Substitutions in a minibinder against an AraC-like DNA-binding protein

The target is an AraC-like DNA-binding protein from Murimonas intestini.

Target sequence: MNKIVKDILEYIEDNLDEELSLDRIAGKLCYTKYHINRLFSQETGTSIYKYIQTRRLSEAARKLSETDMPIVDIAYEAHYGSQQAFTQAFGSVYMCSPMAYRKMHAGCAVQIIERFGRLERAGGSSGFTGCMRGGMAA

Starting binder sequence: DKKKEKQIVLILYFILFDIKKSEKSKNPEKAANFIYNFILFYMNKFNVSIDELEEAAKESGGEFDDSLLKELKEVKKLEKKYKKKQ

Predicted structure:
Amino acid sequence: MNKIVKDILEYIEDNLDEELSLDRIAGKLCYTKYHINRLFSQETGTSIYKYIQTRRLSEAARKLSETDMPIVDIAYEAHYGSQQAFTQAFGSVYMCSPMAYRKMHAGCAVQIIERFGRLERAGGSSGFTGCMRGGMAA
Amino acid sequence: DKKKEKQIVLILYFILFDIKKSEKSKNPEKAANFIYNFILFYMNKFNVSIDELEEAAKESGGEFDDSLLKELKEVKKLEKKYKKKQ
Repeated sequence: MNKIVKDILEYIEDNLDEELSLDRIAGKLCYTKYHINRLFSQETGTSIYKYIQTRRLSEAARKLSETDMPIVDIAYEAHYGSQQAFTQAFGSVYMCSPMAYRKMHAGCAVQIIERFGRLERAGGSSGFTGCMRGGMAA
Repeated sequence: DKKKEKQIVLILYFILFDIKKSEKSKNPEKAANFIYNFILFYMNKFNVSIDELEEAAKESGGEFDDSLLKELKEVKKLEKKYKKKQ
């Protein structure tokens, strides 16, 4: 991984709850916006903007799993203007609502074993994938 | 191919970042459960096997530490353990 791209990944990760923009990243790391945007896409296969959104939603998933923080507060920390916008974005990635995600992860290691079991017993085409997508649809 | 390799490397960085956060967690059991579910989620989303993740982490020349390799091995053990119970 290119050193500049690693710096960007680490900076974003350390500042997920803060304001993040291409301008701020470029300014803090002393790079031009055009250079870092192009280099980041070449090395990672995604844009800086999409990467930030992915990491913010992943951090939201962590908060849903590990804490009792109200979903509205998690949405705000992920930089969404409303819980509705957060729920839609979360659903597009995780295929379930934030509340459903929290309920699925209220258990511990038992859920991991059950997920493997459903995948194997379903016999293939829709087992594990259906579970992940069914969580959203339900 | 190069797109899949890039995805694998990004997944490894996501796992690494989550491990670092779990070290600060007030609930180690929930943190471990999140990491395992996170690995399984991205394996399914990008059709990446645990062996592919493990191999990529080893080939990176020490860029990824032993903590990441340990978590990948734990997921691998869970897969074997479940298959034996069948």

All the structures and effects on binding below come from computational prediction, and none from a laboratory measurement.

1. The first mutant combines Y36F and E63R. Binder Tyr36, in helix 2, rests against target Ile112, and Glu63, in a loop, forms a salt bridge with target Lys6. With these substitutions, predicted affinity falls, so the starting sequence remains the working design. Phe36 keeps the Ile112 contact, while Arg63 loses the bridge and only grazes target Met1. The charge reversal may contribute, but its effect can't be separated from that of the missing hydroxyl.

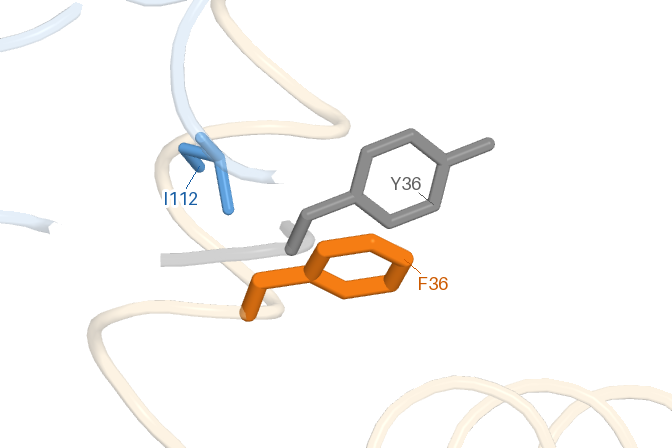
Y36F beside target Ile112, with the old side chain gray, the new one orange and target residues blue. Dashes in these pictures mark polar contacts in a single prediction; only those that persist from model to model count as bonds in the text.

2. Next come L10Y and E79D. Binder Leu10, in helix 1, touches target Thr44, and Glu79, in helix 4, lies against target Phe116. On a quick pass, the pair seems to hurt predicted binding. Tyr10 reaches target Leu9, Thr44 and Tyr51, but the shorter Asp79 has no lasting contact. The binder also shifts, and its Lys21 loses salt bridges to target Glu13 and Glu59. Accommodating the larger ring may disturb the fit elsewhere.

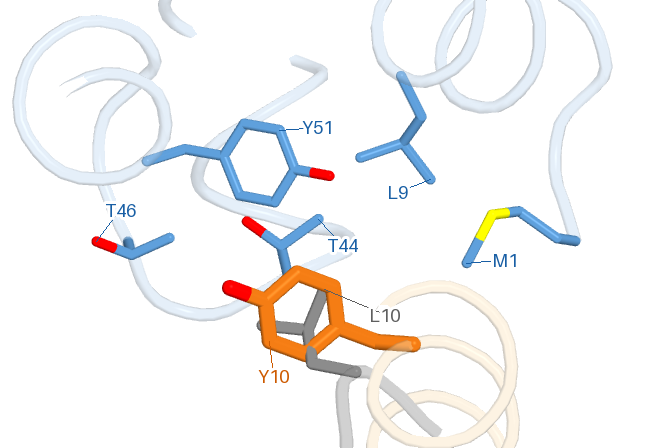
L10Y with target Leu9, Thr44 and Tyr51.

3. A31R and K83D change two peripheral binder residues: Ala31 in helix 2 brushes target Glu66, and Lys83 in helix 4 brushes target Glu120. This variant is one to drop, as it is modelled to bind worse. Arg31 gets no firmer hold on Glu66 despite its opposite charge, and Asp83 finds no steady partner. The binder moves, separating its Ser25 from target Glu66 and its Leu40 from target Phe116, which could account for the decline.

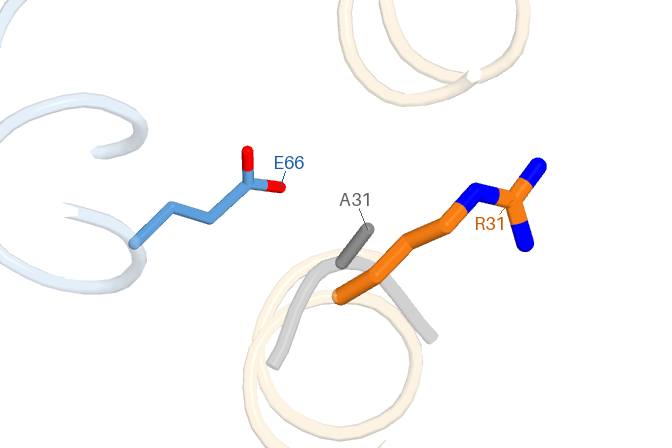
A31R next to target Glu66.

4. This mutant carries F17G and A31H. Binder Phe17, in helix 1, lies across target Leu9 and Glu13, while Ala31 just reaches target Glu66. With both changes, computed affinity falls sharply. The Gly17 backbone hydrogen-bonds to target Arg55 and His31 leans on Glu66, but the pose changes and the ring's packing is gone. Glycine leaves a gap and tends to destabilize helices, making it the likelier culprit, though it isn't tested alone.

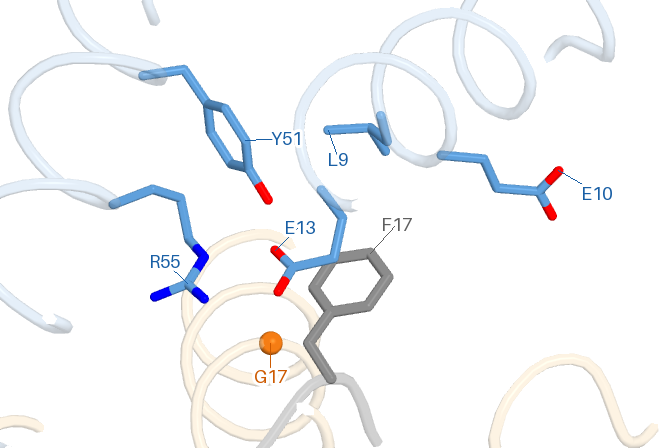
F17G with target Leu9, Glu13 and Arg55.

5. F38E and F46Y both sit in binder helix 2. Phe38 skims target Arg55 and Ser58, and Phe46 has no regular target contact. At first look, the pair seems to help predicted binding, and it joins the working design. Glu38 lies against target Tyr94 and hydrogen-bonds to it, while Tyr46 stays off the interface. Binder Ser22 gains a hydrogen bond to target Glu66, and binder Lys21 trades its salt bridges for a hydrogen bond to the target's Glu13 backbone. A polar side chain plausibly suits the Tyr94 hydroxyl better than a loosely placed ring, although Tyr46 could help indirectly.

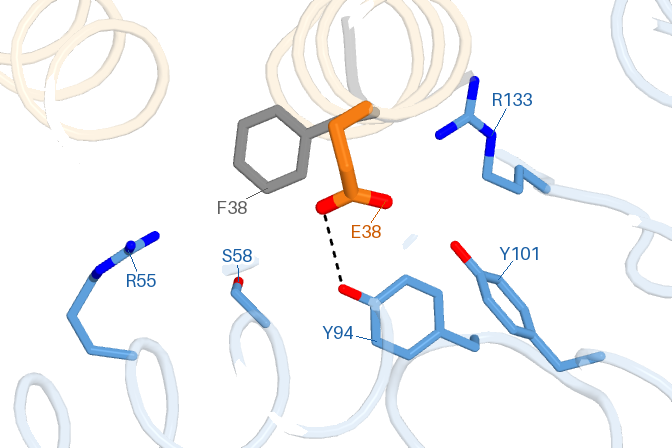
F38E with target Arg55, Ser58 and Tyr94.

6. F17R and D18K alter neighbours in binder helix 1, where Phe17 covers target Leu9 and Glu13 and Asp18 forms a salt bridge with target Arg55. The variant is a drop, predicted to bind far worse. In a shifted pose, Arg17 pairs with target Asp14 but leaves Leu9. Lys18 hydrogen-bonds to target Ser58 while bringing positive charge close to Arg55. Turning attraction into repulsion probably compounds the loss of hydrophobic packing.

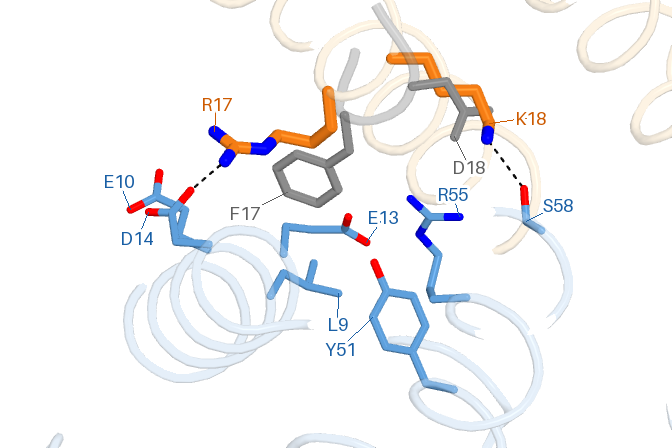
F17R and D18K with target Leu9, Asp14, Arg55 and Ser58.

7. Here L10Y is paired with S25N. Binder Leu10 now sits against target Thr44 and Tyr51, and loop residue Ser25 hydrogen-bonds to target Glu66. With this pair, expected affinity falls steeply. Asn25 preserves that bond, whereas Tyr10 leaves Tyr51 and spreads over target Met1, Val5, Leu9, Glu43 and Thr44. Both Tyr10 mutants displace the binder, suggesting that the ring is too bulky here, however much surface it touches.

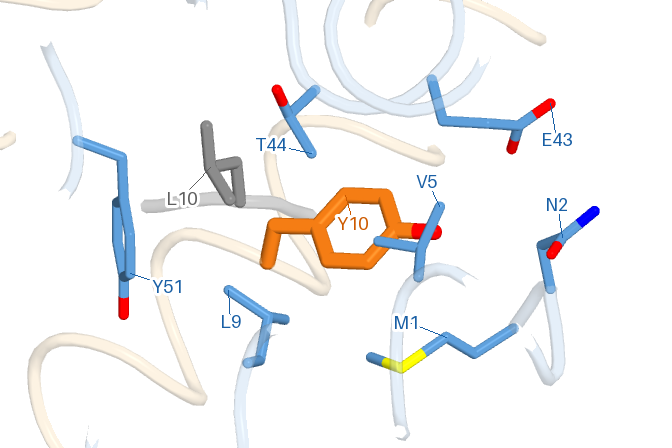
L10Y among target Met1, Val5, Leu9, Glu43, Thr44 and Tyr51.

8. F34L and Y42R return to binder helix 2. Phe34 nestles against target Ala61, Arg62 and Ser65, and Tyr42 lightly contacts target Arg55 and Ser58. The quick read is that they seem to hurt modelled binding badly. The binder repositions, and Leu34 retains only Arg62. Arg42 hydrogen-bonds to Ser58 but sits near the similarly charged Arg55. Reduced packing and charge repulsion are both credible causes.

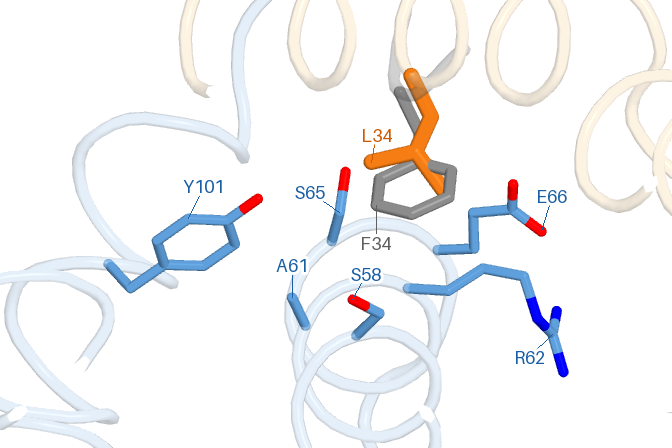
F34L with target Ala61, Arg62 and Ser65.

9. F17R now comes with Y42Q, replacing the binder ring on target Leu9 and Glu13 and the one that skims target Arg55 and Ser58. This variant gets dropped, since it is computed to bind worse. Arg17 contacts only Glu13, Gln42 makes no consistent contact, and the pose moves. Binder Asp18 is unchanged this time, which strengthens the suspicion that losing Phe17 is costly in itself.

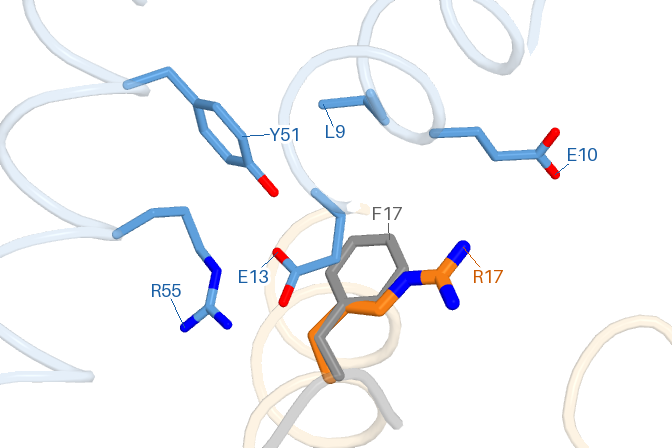
F17R with target Leu9, Glu13 and Arg55.

10. The substitutions here are E63R and L78K. Binder Glu63 is salt-bridged to target Lys6, and Leu78, in helix 4, touches target Ile112. With both in place, predicted affinity stays about where it was, and neither is adopted. Arg63 only brushes target Met1 and Lys6, while Lys78 settles against target Phe116. Either the loop's salt bridge is worth little in this design or the new contact compensates for it.

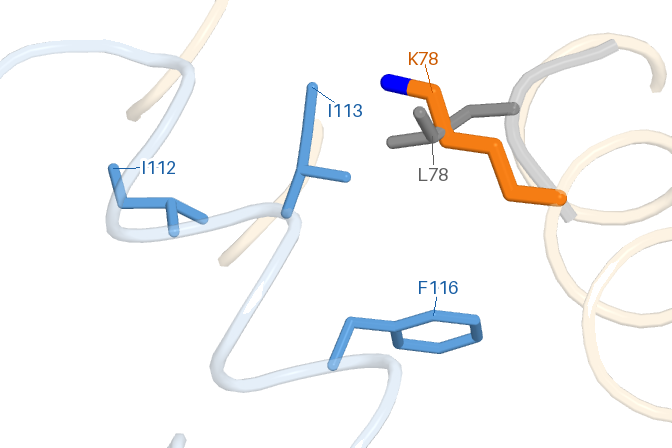
L78K with target Ile112, Ile113 and Phe116.

11. N37S and E38Q are adjacent in binder helix 2. Asn37 hydrogen-bonds to target His105 and touches Ile112, and Glu38 bonds to target Tyr94. On a quick pass, these seem to help predicted binding, and both enter the working design alongside Tyr46. The smaller Ser37 keeps the His105 bond, and Gln38 bonds to target Ser58 as well as Tyr94. An amide can both donate and accept hydrogen bonds, which may suit these hydroxyls, but either substitution could supply the gain. It comes despite binder Glu63 losing its salt bridge.

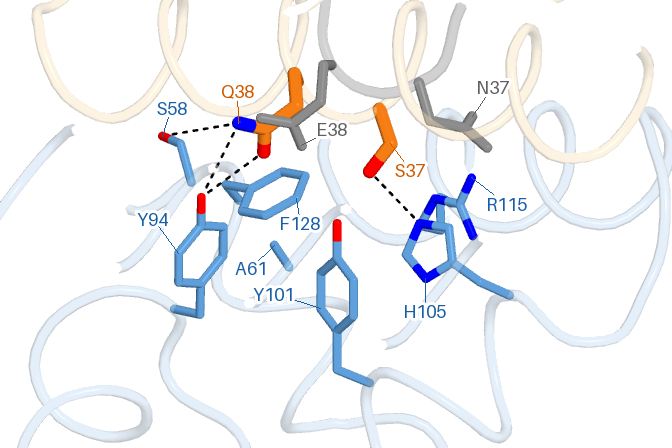
N37S and E38Q with target Ser58, Tyr94 and His105.

12. S22Y and Y42L replace two hydrogen-bonding binder residues: Ser22 in helix 1 bonds to target Glu66, and Tyr42 now bonds to target Ser58. This one is a drop, expected to bind much worse. Tyr22 bonds to target Arg62 and lies against Glu66, but neither it nor binder Ser25 hydrogen-bonds to that glutamate. Leu42 loses steady contact with the target. The added packing apparently can't repay the lost polar contacts.

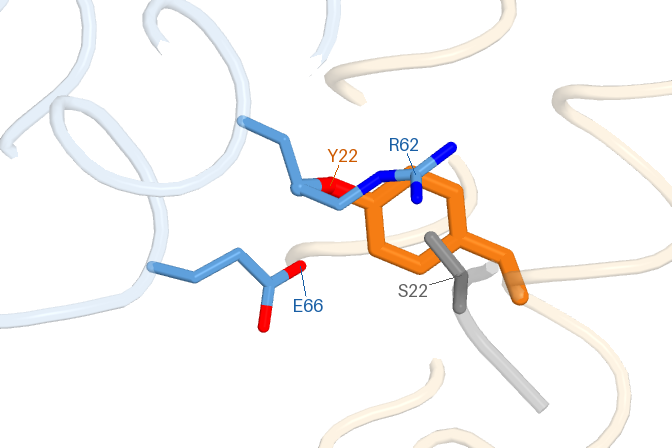
S22Y with target Arg62 and Glu66.

13. Next are K21R and S49T. Binder Lys21, in helix 1, lies along target Glu13 and Glu59 and bonds to the Glu13 backbone, while loop residue Ser49 has no stable target contact. With these changes, modelled affinity is essentially unchanged, so the working design stands. Arg21 adds salt bridges to both glutamates and touches target Leu16, and Thr49 remains uninvolved. The arginine also approaches target Arg55, where repulsion may cancel the benefit.

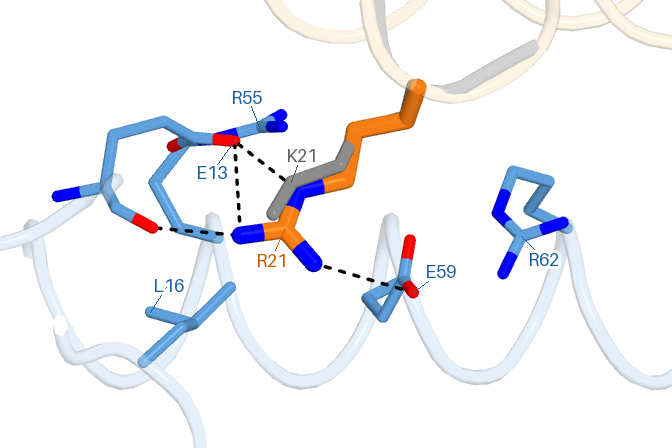
K21R with target Glu13, Leu16, Arg55 and Glu59.

14. K30R and F41H lie in binder helix 2, where Lys30 leans on target Glu66 and Phe41 on target Val93 and Tyr94. At a glance, the pair seems binding-neutral in the prediction, and it isn't carried forward. Arg30 switches to a hydrogen bond with the backbone of target Ala106. His41 keeps the old ring's partners and adds target Phe116. However, the binder shifts and its Ser37 lets go of target His105, so gains and losses may balance.

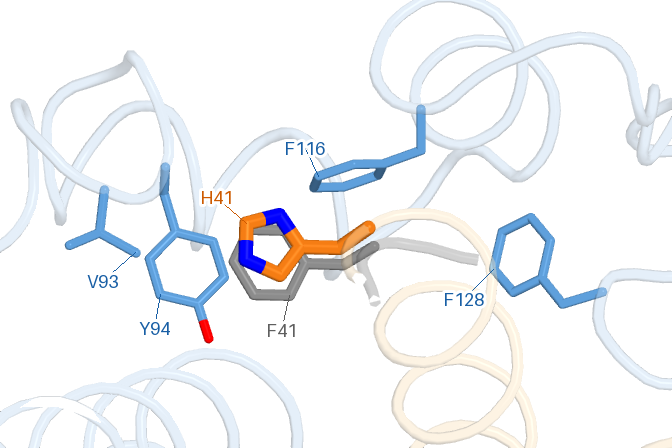
F41H with target Val93, Tyr94 and Phe116.

15. F17E and K21E put acids into binder helix 1, replacing the ring on target Leu9 and Glu13 and the lysine along target Glu13 and Glu59. The variant is one to drop, with weaker predicted binding. Glu17 touches target Arg55 but gives up Leu9 and sits near Glu13, while Glu21 lies close to Glu59 and loses the backbone hydrogen bond. Repulsion between acids probably adds to the cost of removing the ring.

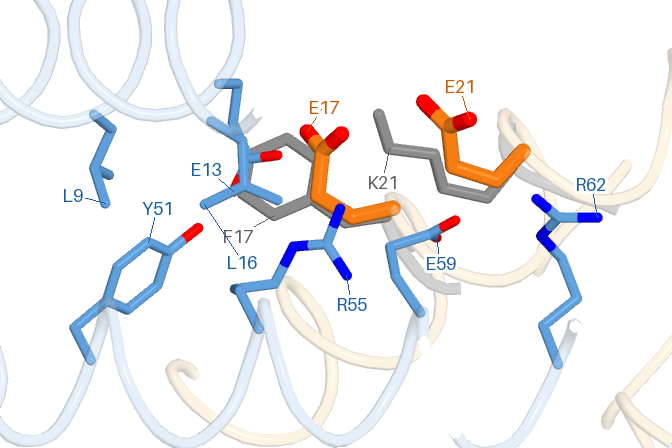
F17E and K21E with target Leu9, Glu13, Arg55 and Glu59.

16. K21R and K30R are tried together, exchanging the binder lysine beside target Glu13 and Glu59 and the one on target Glu66. With both arginines, computed affinity stays roughly level, and the working design is retained. Arg21 again bridges to Glu13 and Glu59 near the positive Arg55. Arg30 contacts target Ser65 and Glu66 and forms a salt bridge with target Asp68. The contacts don't readily explain the absence of a gain, though salt bridges exposed to water often contribute little.

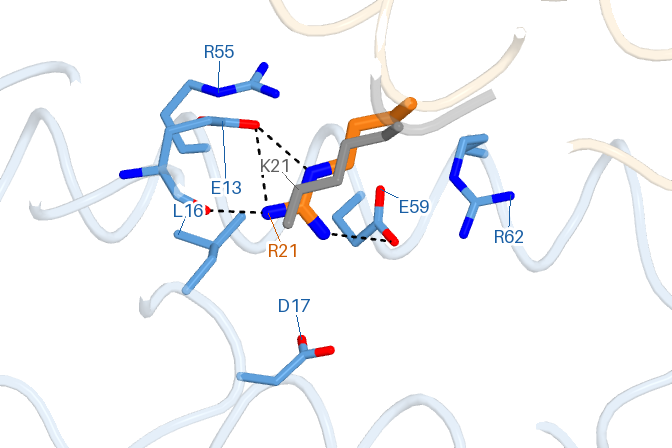
K21R among target Glu13, Leu16, Arg55 and Glu59.

The best design overall is mutant 11, which differs from the start by N37S, F38Q and F46Y. It is predicted to bind far better than the starting binder, and its interface is modelled with confidence.

Final binder sequence: DKKKEKQIVLILYFILFDIKKSEKSKNPEKAANFIYSQILFYMNKYNVSIDELEEAAKESGGEFDDSLLKELKEVKKLEKKYKKKQ

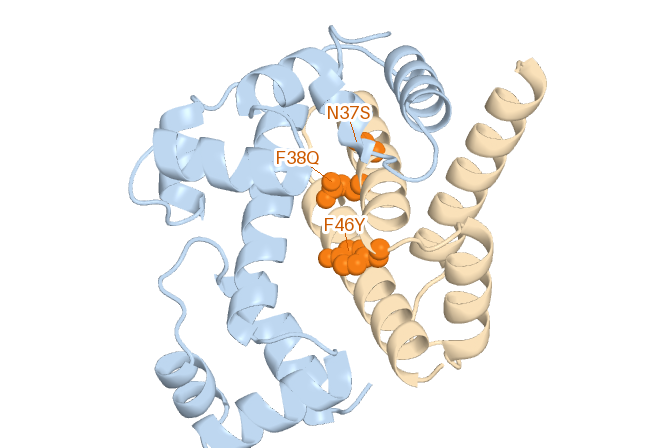
The final complex, with the target pale blue, the binder pale orange and the side chains changed from the start as orange spheres.

So what does this target want? The predictions favor hydrophobic anchors along binder helices 1 and 2. In helix 1, Leu10 fits against target Thr44 and Tyr51, and Phe17 covers target Leu9 and Glu13. In helix 2, Phe34 spans target Ala61, Arg62 and Ser65, and a ring at position 41 meets target Val93 and Tyr94. Binder Tyr13, Phe14, Leu40 and Tyr82 also supply packing, but are never varied.

Around those anchors, the models favor well-placed polar groups: an acid at binder position 18 for target Arg55, lysine or arginine at 21 for target Glu13 and Glu59, and small hydrogen-bonding residues at 22 and 25 for target Glu66. Binder Ser37, Gln38 and Tyr42 serve the target's polar patch of His105, Tyr94 and Ser58, and both improvements include a new hydrogen bond from position 38.

The predictions argue against removing binder Phe17, shrinking Phe34, putting tyrosine at 10 or 22, adding positive charge at 18 or 42 near target Arg55, or facing target Glu13 and Glu59 with acids. Extra salt bridges bring no reliable predicted gain. Since every mutant changes two residues, each of these single-position preferences remains an inference.